The target is a DUF6924 domain-containing protein from Micrococcaceae. Its binding site is built mostly from loops, many of them carrying acidic side chains, with smaller contributions from helices and a strand.

Target sequence: MPILPSTENSLLVRTSFADAEAWADALSVVRTENEDGFRAYVEVVDDNAWEDADWEQVRRAALATDEQAAVLFIVDSAALEPDYPVLVVDLGDLSHEPFRCVASELWGVDNNLNIANMDWEEFADMTESDGVFRGFA

The starting design is a minibinder of 69 residues: MDEELDEEITRFAYEERRPIYEERARRLLRRKGLPDVSEEEFEELLEKELRKFIRFLRRLIENWRRARR

Predicted complex (target, then binder):
Amino acid sequence: MPILPSTENSLLVRTSFADAEAWADALSVVRTENEDGFRAYVEVVDDNAWEDADWEQVRRAALATDEQAAVLFIVDSAALEPDYPVLVVDLGDLSHEPFRCVASELWGVDNNLNIANMDWEEFADMTESDGVFRGFA
Amino acid sequence: MDEELDEEITRFAYEERRPIYEERARRLLRRKGLPDVSEEEFEELLEKELRKFIRFLRRLIENWRRARR
Repeated sequence: MPILPSTENSLLVRTSFADAEAWADALSVVRTENEDGFRAYVEVVDDNAWEDADWEQVRRAALATDEQAAVLFIVDSAALEPDYPVLVVDLGDLSHEPFRCVASELWGVDNNLNIANMDWEEFADMTESDGVFRGFA
Repeated sequence: MDEELDEEITRFAYEERRPIYEERARRLLRRKGLPDVSEEEFEELLEKELRKFIRFLRRLIENWRRARR
């Protein structure tokens, strides 16, 4: 199993390598500050050793590092569709199932969970019927 | 540089947010199979977590102030 870096930032792990242009676009959106100056703070892992890994494999590797953020982000094949619904995995409570968050709203998930300003359930309850969080109401 | 903001964030962390970070630290220790660390070791872990929160929150506030200019 490949090794992930230890970081204070949230890991963002690429697991789909089928569409390099979609990946670059998704990553560009993740890195873009919103009008209030907020963005996700990520450590990007663009290593094809992770190609097609399921989220449980990636989570296991993340938990093996010396330092973890509250969440893990995975850009899999589904995340390469517009509007780039990134898979969000809880590293604090392993009983939680992942949800998805559009790349443009990832800042809210990242910032609020990492400073414990909101709970996982608050985001999970705000997902739309397709399991995707698309921003605060 | 902004000493008043730093003092407020630090006070908020230690006075208001500490119980949250205590629970996060305990979860981490349980997951690693280390529930019986000494009080000193637990306080070191808790201090590390509080410092991460302080750094993160300061970064958010500074970015917000810059974006509003």

All structures and binding effects described here come from computation, not from measurement.

The binder meets the target with two helices. On helix 1, R17, Y21 and R24 hydrogen bond to the target backbone from N114 to A116, and R31 to the backbone of target L91. On helix 2, F53, F56 and L60 cover a patch formed by target Y41, N111, N114 and I115. Binder R59 and N63 also meet target Y41, W64 lies against target D36 and F38, and R55 and R66 form salt bridges with target E8 and E33. Each step mutates the best binder so far, called the reference, and is compared with it.

The first step changes Y to L at position 21 and R to N at position 31, and is predicted to boost binding greatly. L21 gives up the tyrosine's hydrogen bond to the backbone of target I115 and finds no lasting partner. N31 keeps the bond to the backbone of target L91, adds one to that of G92 and rests against L94. Binder R24 and K32 also gain backbone bonds, to target L113 and T65. A short amide may let helix 1 sit better against these loops, though neither mutation is tested alone. Both enter the reference.

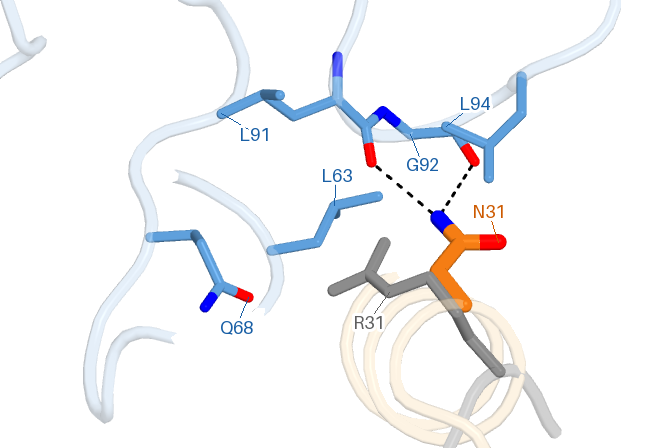
R to N at position 31 near target L91, G92 and L94, with the old side chain gray, the new one orange and target residues blue. In every panel, a dashed line is a polar contact in that particular model; the text follows the consensus of the predictions, so the two can differ.

R to L at position 27, together with K to I at position 32, is expected to hurt badly. In the reference, these helix 1 residues lie against target G92 and bond to the backbone of target T65, respectively. The variant cannot be placed reliably on the target, so its contacts are unknown. Neither hydrocarbon side chain can donate a hydrogen bond, which may matter beside exposed backbone. The reference stays.

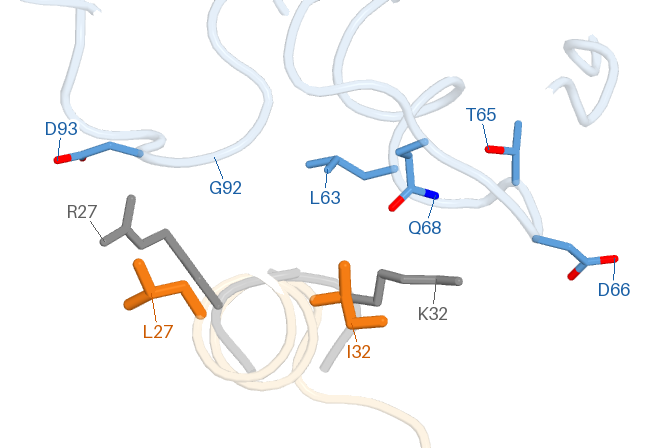
R to L at position 27 and K to I at position 32, laid onto the reference pose near target T65, G92 and D93.

With N to S at position 31 and R to W at position 59, predicted binding diminishes sharply. N31 holds the target loop from L91 to L94, while R59 on helix 2 leans on target Y41. Again no trustworthy pose emerges. Serine may be too short to bridge the loop, or tryptophan too bulky for its place, and both are dropped.

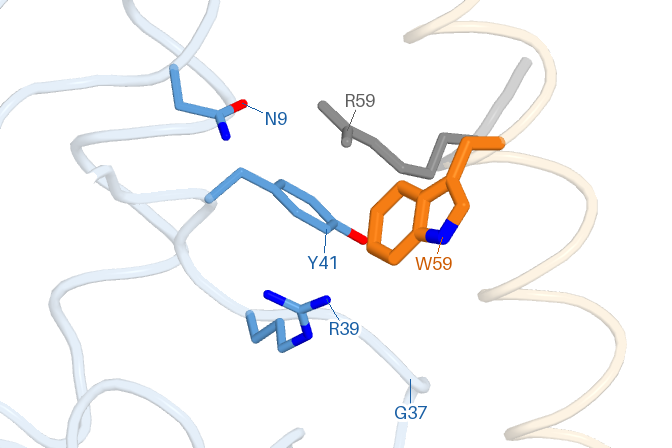
R to W at position 59, overlaid on the reference pose beside target N9, R39 and Y41.

Changing R to Q at position 55 and R to L at position 66 is expected to hurt a great deal. Helix 2 loses its salt bridges to target E8 and E33: Q55 only grazes the former, and L66 has no stable contact. A new hydrogen bond from binder R59 to target N9 apparently cannot offset the loss of positive charge facing these acids. Neither mutation is kept.

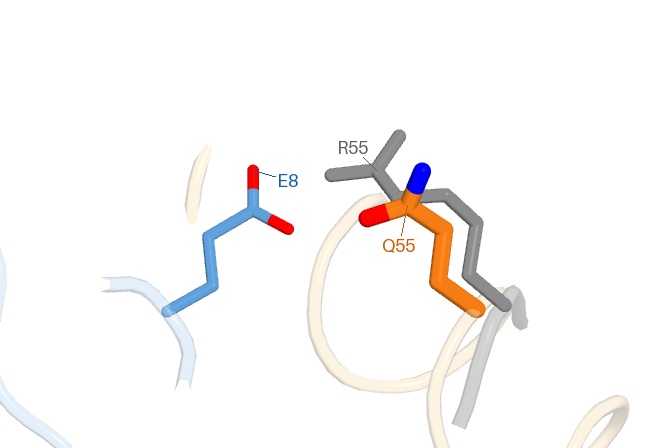
R to Q at position 55, with target E8.

N to D at position 63 is predicted to boost binding. Aspartate has nearly the shape of asparagine and preserves this helix 2 position's hydrogen bond to target Y41. Its charge adds a salt bridge with target R39, a basic residue in a largely acidic site, and this is the likely source of the gain. Elsewhere, binder K32 bonds to the backbone of target L63 and binder R59 to target N9, while binder L60 slips off target I115. D63 joins the reference.

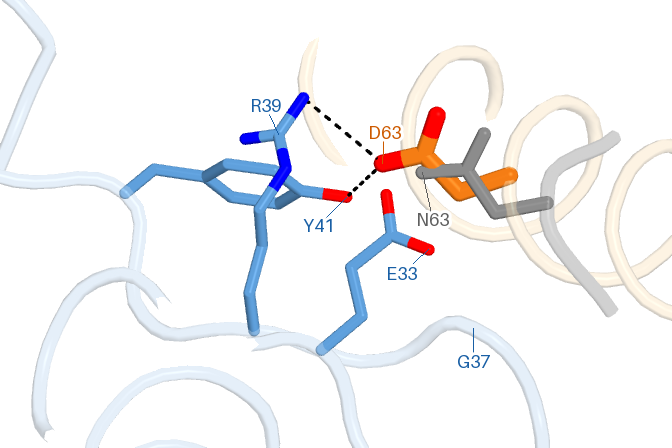
N to D at position 63, among target E33, R39 and Y41.

K to R at position 48 leaves predicted binding about the same. The lysine, on helix 2, forms a salt bridge with target E67, whereas the arginine settles on no target residue. Binder A67 also loses touch with target D36. The bridge to E67 seems to contribute little, as is common for ion pairs exposed to water. K48 stays.

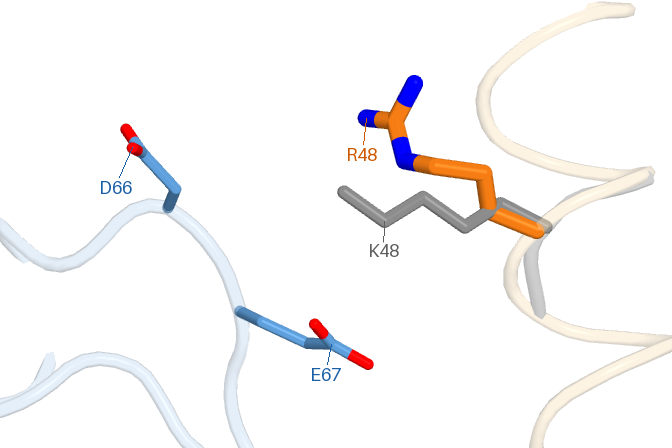
K to R at position 48, near target D66 and E67.

The next step combines F to Y at position 56 with A to S at position 67, and is expected neither to help nor to hurt. Y56 retains the ring's packing on target Y41, N111, N114 and I115, and adds hydrogen bonds to target D110 and N111. S67 trades packing on target D36 for a bond to its backbone. The new bonds may only repay the cost of taking the hydroxyls out of water. The reference is unchanged.

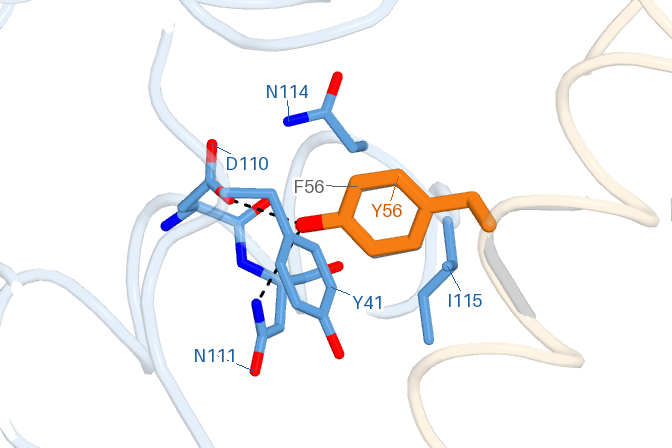
F to Y at position 56, with target Y41, D110, N111, N114 and I115.

R to H at position 17 makes no clear difference to predicted binding. In the current reference, this helix 1 arginine only brushes target I115, A116 and N117. Histidine bonds to the backbone of target I115 and sits against A116, and binder L60 picks up target Y41. The contacts look closer and do not explain the flat result. H17 is not adopted.

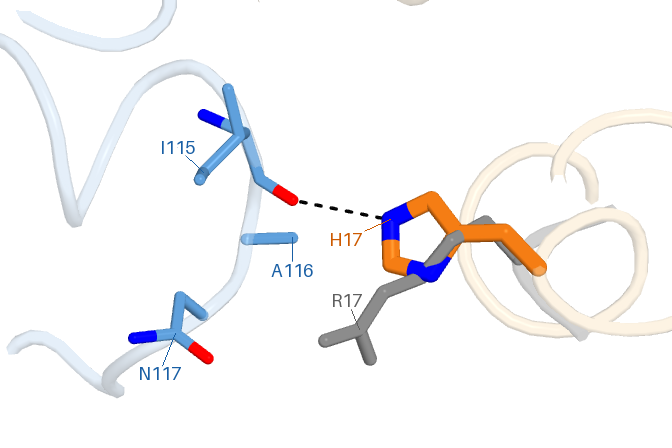
R to H at position 17, beside target I115, A116 and N117.

L to F at position 60 is predicted to diminish binding severely. Both side chains pack from helix 2 against target F38 and N111, so the contacts alone give no reason. One possibility is that the larger, rigid ring fits poorly in a space that suits leucine. L60 remains.

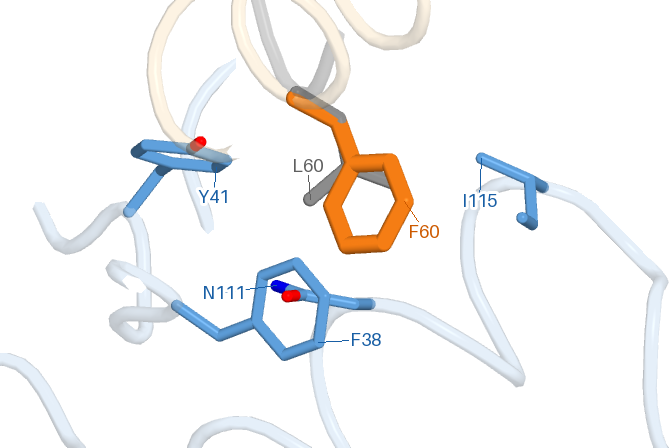
L to F at position 60, among target F38, Y41, N111 and I115.

Mutating D to E at position 63 is expected to hurt. The charge is the same, but the longer side chain loses the salt bridge with target R39 and the hydrogen bond to target Y41. It ends up close to target E33, where repulsion is likely. Binder L60 regains target I115, and binder K48 stops packing against target E67. The reference keeps D63.

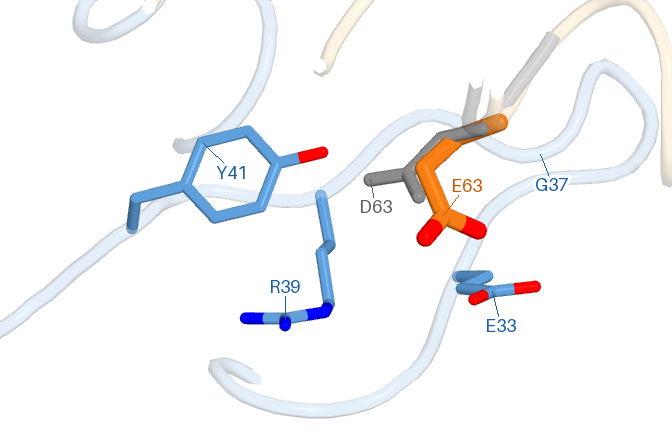
D to E at position 63, with target E33, R39 and Y41.

After R to Y at position 27 and F to L at position 53, predicted binding is essentially level. Y27 replaces a salt bridge to target D93 with a hydrogen bond and lies against target G92 and D93. L53 covers target I115 as the phenylalanine does. Binder R17 engages target I115 to N117 more closely, while binder A67 leaves target D36. Both mutated positions appear tolerant, unless opposing effects cancel. Neither change is carried forward.

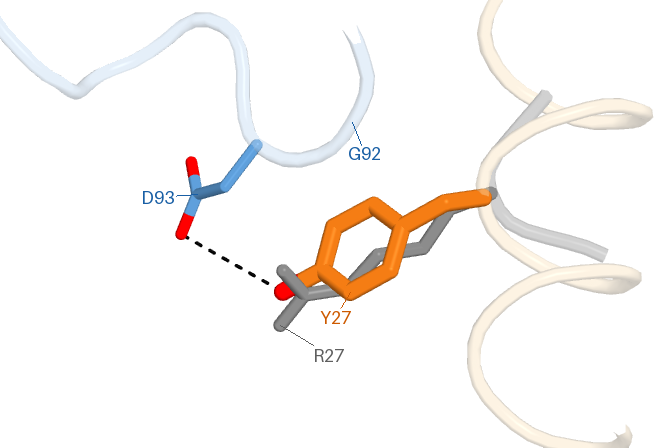
R to Y at position 27, next to target G92 and D93.

D to Q at position 63 is predicted to diminish binding greatly. Glutamine loses the aspartate's bonds to target R39 and Y41 and merely skims target E33, G37 and Y41, although binder L60 returns to target I115. Across N, D, E and Q, the likely pattern is that a short side chain sets up the hydrogen bond, and a negative charge at that length adds the salt bridge. D63 is retained.

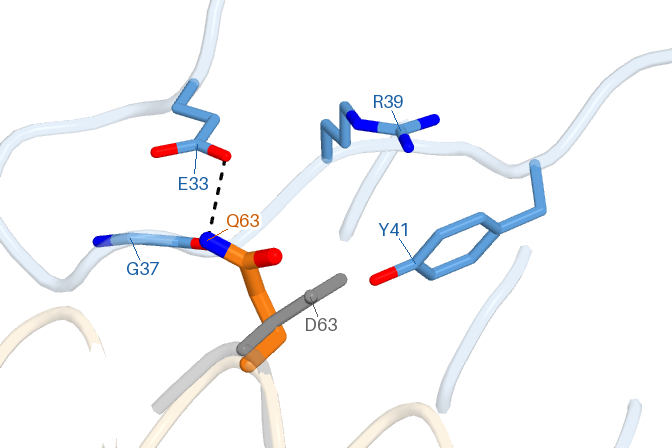
D to Q at position 63, near target E33, G37, R39 and Y41.

Pairing R to K at position 27 with L to S at position 28 has little expected effect on binding. K27 lacks the arginine's salt bridge to target D93 and only just reaches target G92. S28, like the leucine, hardly meets target Q68, and binder R24 gains packing against target N114. This again suggests that the bridge to D93 is dispensable. The reference stands.

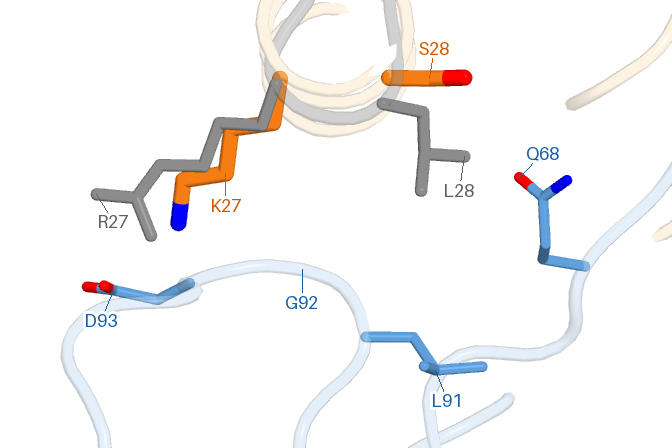
R to K at position 27 and L to S at position 28, with target Q68, G92 and D93.

K to Q at position 52 is expected to hurt. Glutamine preserves both contacts of this helix 2 lysine, resting on target E8 and bonding to the backbone of target Q68. Nearby, binder F56 gains packing on target D110 and binder K48 loses it on target E67. The direct contacts do not explain the decline, but a positive charge may be useful near target E8 and E67 even without a salt bridge. K52 stays.

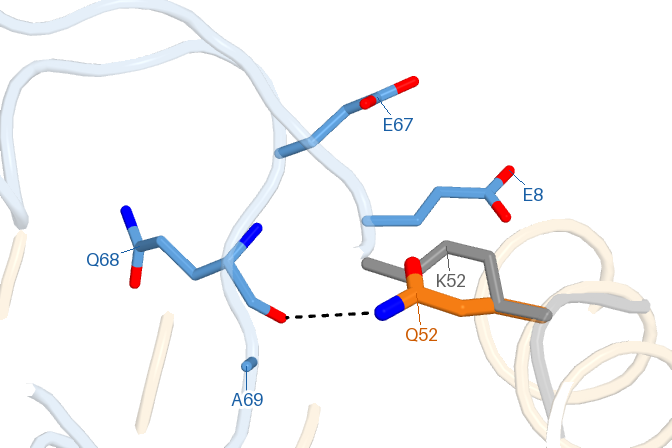
K to Q at position 52, beside target E8, E67 and Q68.

A step with R to Q at position 55 and A to K at position 67 is predicted to diminish binding. Q55 again forfeits the salt bridge to target E8. Where alanine meets only target D36, K67 lies along E35 to G37 and pairs with E33, and binder L60 adds target Y41 and I115. Both variants containing Q55 fare poorly, which points to the lost bridge, although that mutation is never isolated. The pair is discarded.

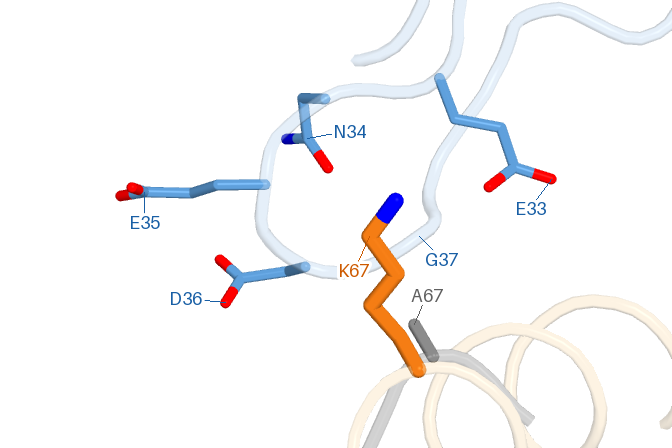
A to K at position 67, along the target loop from E33 to G37.

K to I at position 32, this time with F to Y at position 56, is expected to hurt. The lysine's bonds to the backbone of target L63 and T65 disappear, leaving isoleucine in faint contact with target L63 and Q68. Y56 again adds bonds to target D110 and N111. Since Y56 also appears in a neutral step and I32 in another unfavorable one, losing the lysine is the more probable cause. The reference does not change.

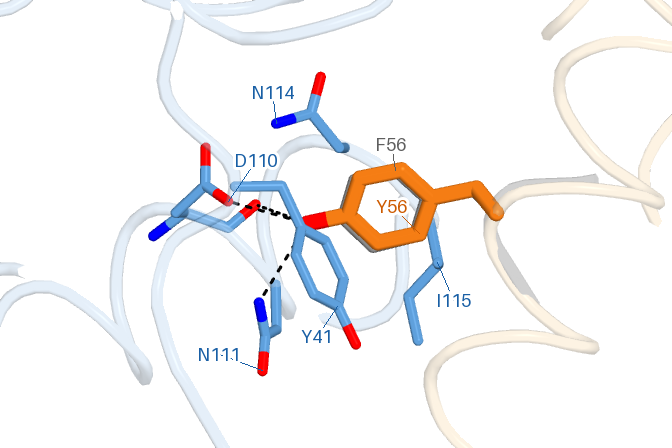
F to Y at position 56, shown against target Y41, D110, N111 and I115.

Predicted binding holds roughly steady with R to S at position 17 and F to W at position 53. S17 loses even the arginine's light contacts. W53 stays on target I115 and adds a bond to its backbone, as the indole NH allows, while binder L60 gains target Y41 and I115. Position 53 seems to accept hydrophobic side chains of quite different sizes. Neither mutation is taken up.

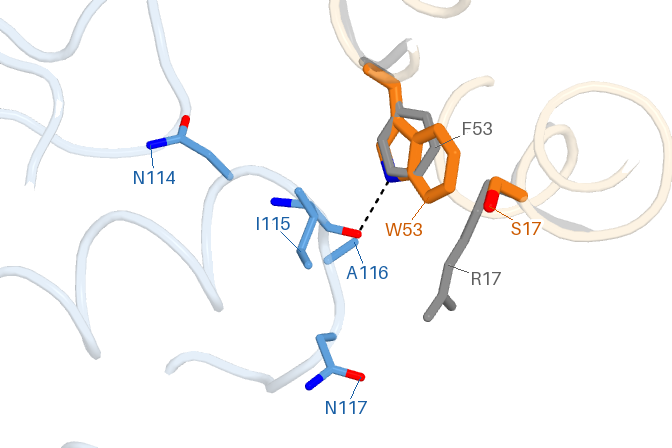
R to S at position 17 and F to W at position 53, with target N114 to N117.

R to K at position 17, along with L to R at position 28, is predicted to boost binding. Both helix 1 positions go from marginal contact to backbone hydrogen bonds, K17 with target A116 and R28 with target D66. Binder I20 also settles against target A116, while binder K48 no longer packs against target E67. Arginine plausibly suits the acidic loop through both reach and charge, but the share of each mutation is unknown. Both are kept.

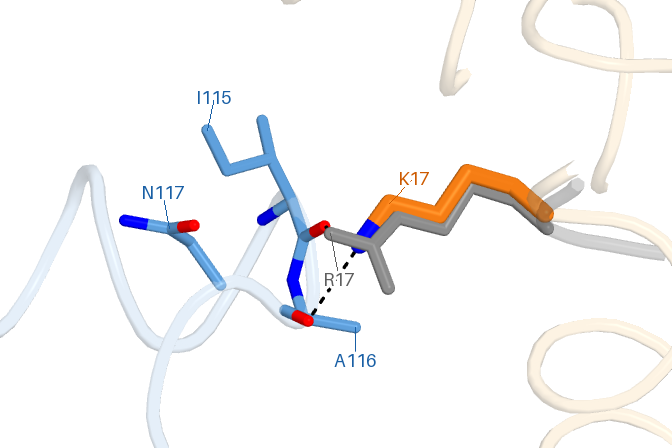
R to K at position 17, near target I115, A116 and N117.

This last variant is the best design overall. It carries K17, L21, R28, N31 and D63, and is predicted to bind far better than the start, with a confidently modelled interface.

Final sequence: MDEELDEEITRFAYEEKRPILEERARRRLRNKGLPDVSEEEFEELLEKELRKFIRFLRRLIEDWRRARR

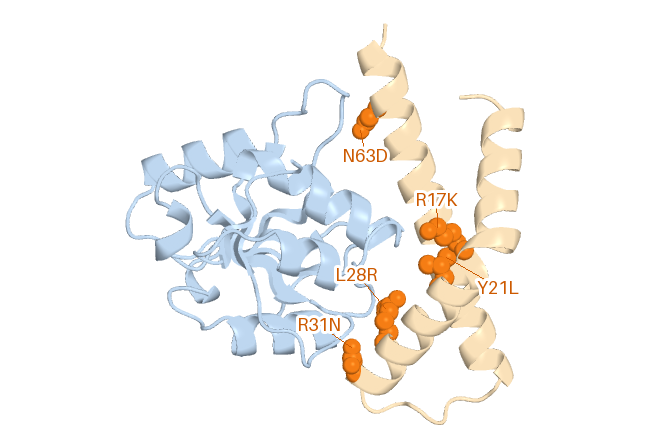
The whole final complex, with the target pale blue, the binder pale orange and the side chains that differ from the start as orange spheres.

The predictions favor a binder with a hydrophobic center flanked by hydrogen bond donors and positive charges. On helix 2, F53, F56, L60 and W64 cover the target surface around F38, Y41, N111 and I115. In paired mutations, position 53 tolerates L or W and position 56 tolerates Y, whereas position 60 strongly prefers L to F. Around this center, the favored side chains are basic: K52 and R55 near target E8, and R66 near target E33, the two arginines being judged only from paired changes. Position 63 is the exception, where a short, acidic aspartate reaches both target R39 and Y41.

On helix 1, the predictions favor side chains that hydrogen bond to exposed target backbone, as K17, R24, R28, N31 and K32 do, with some freedom at positions 17 and 27. They argue against a hydrophobic replacement for K32, a phenylalanine at position 60, a longer side chain at position 63, and removing the positive charges that face target E8 and E33.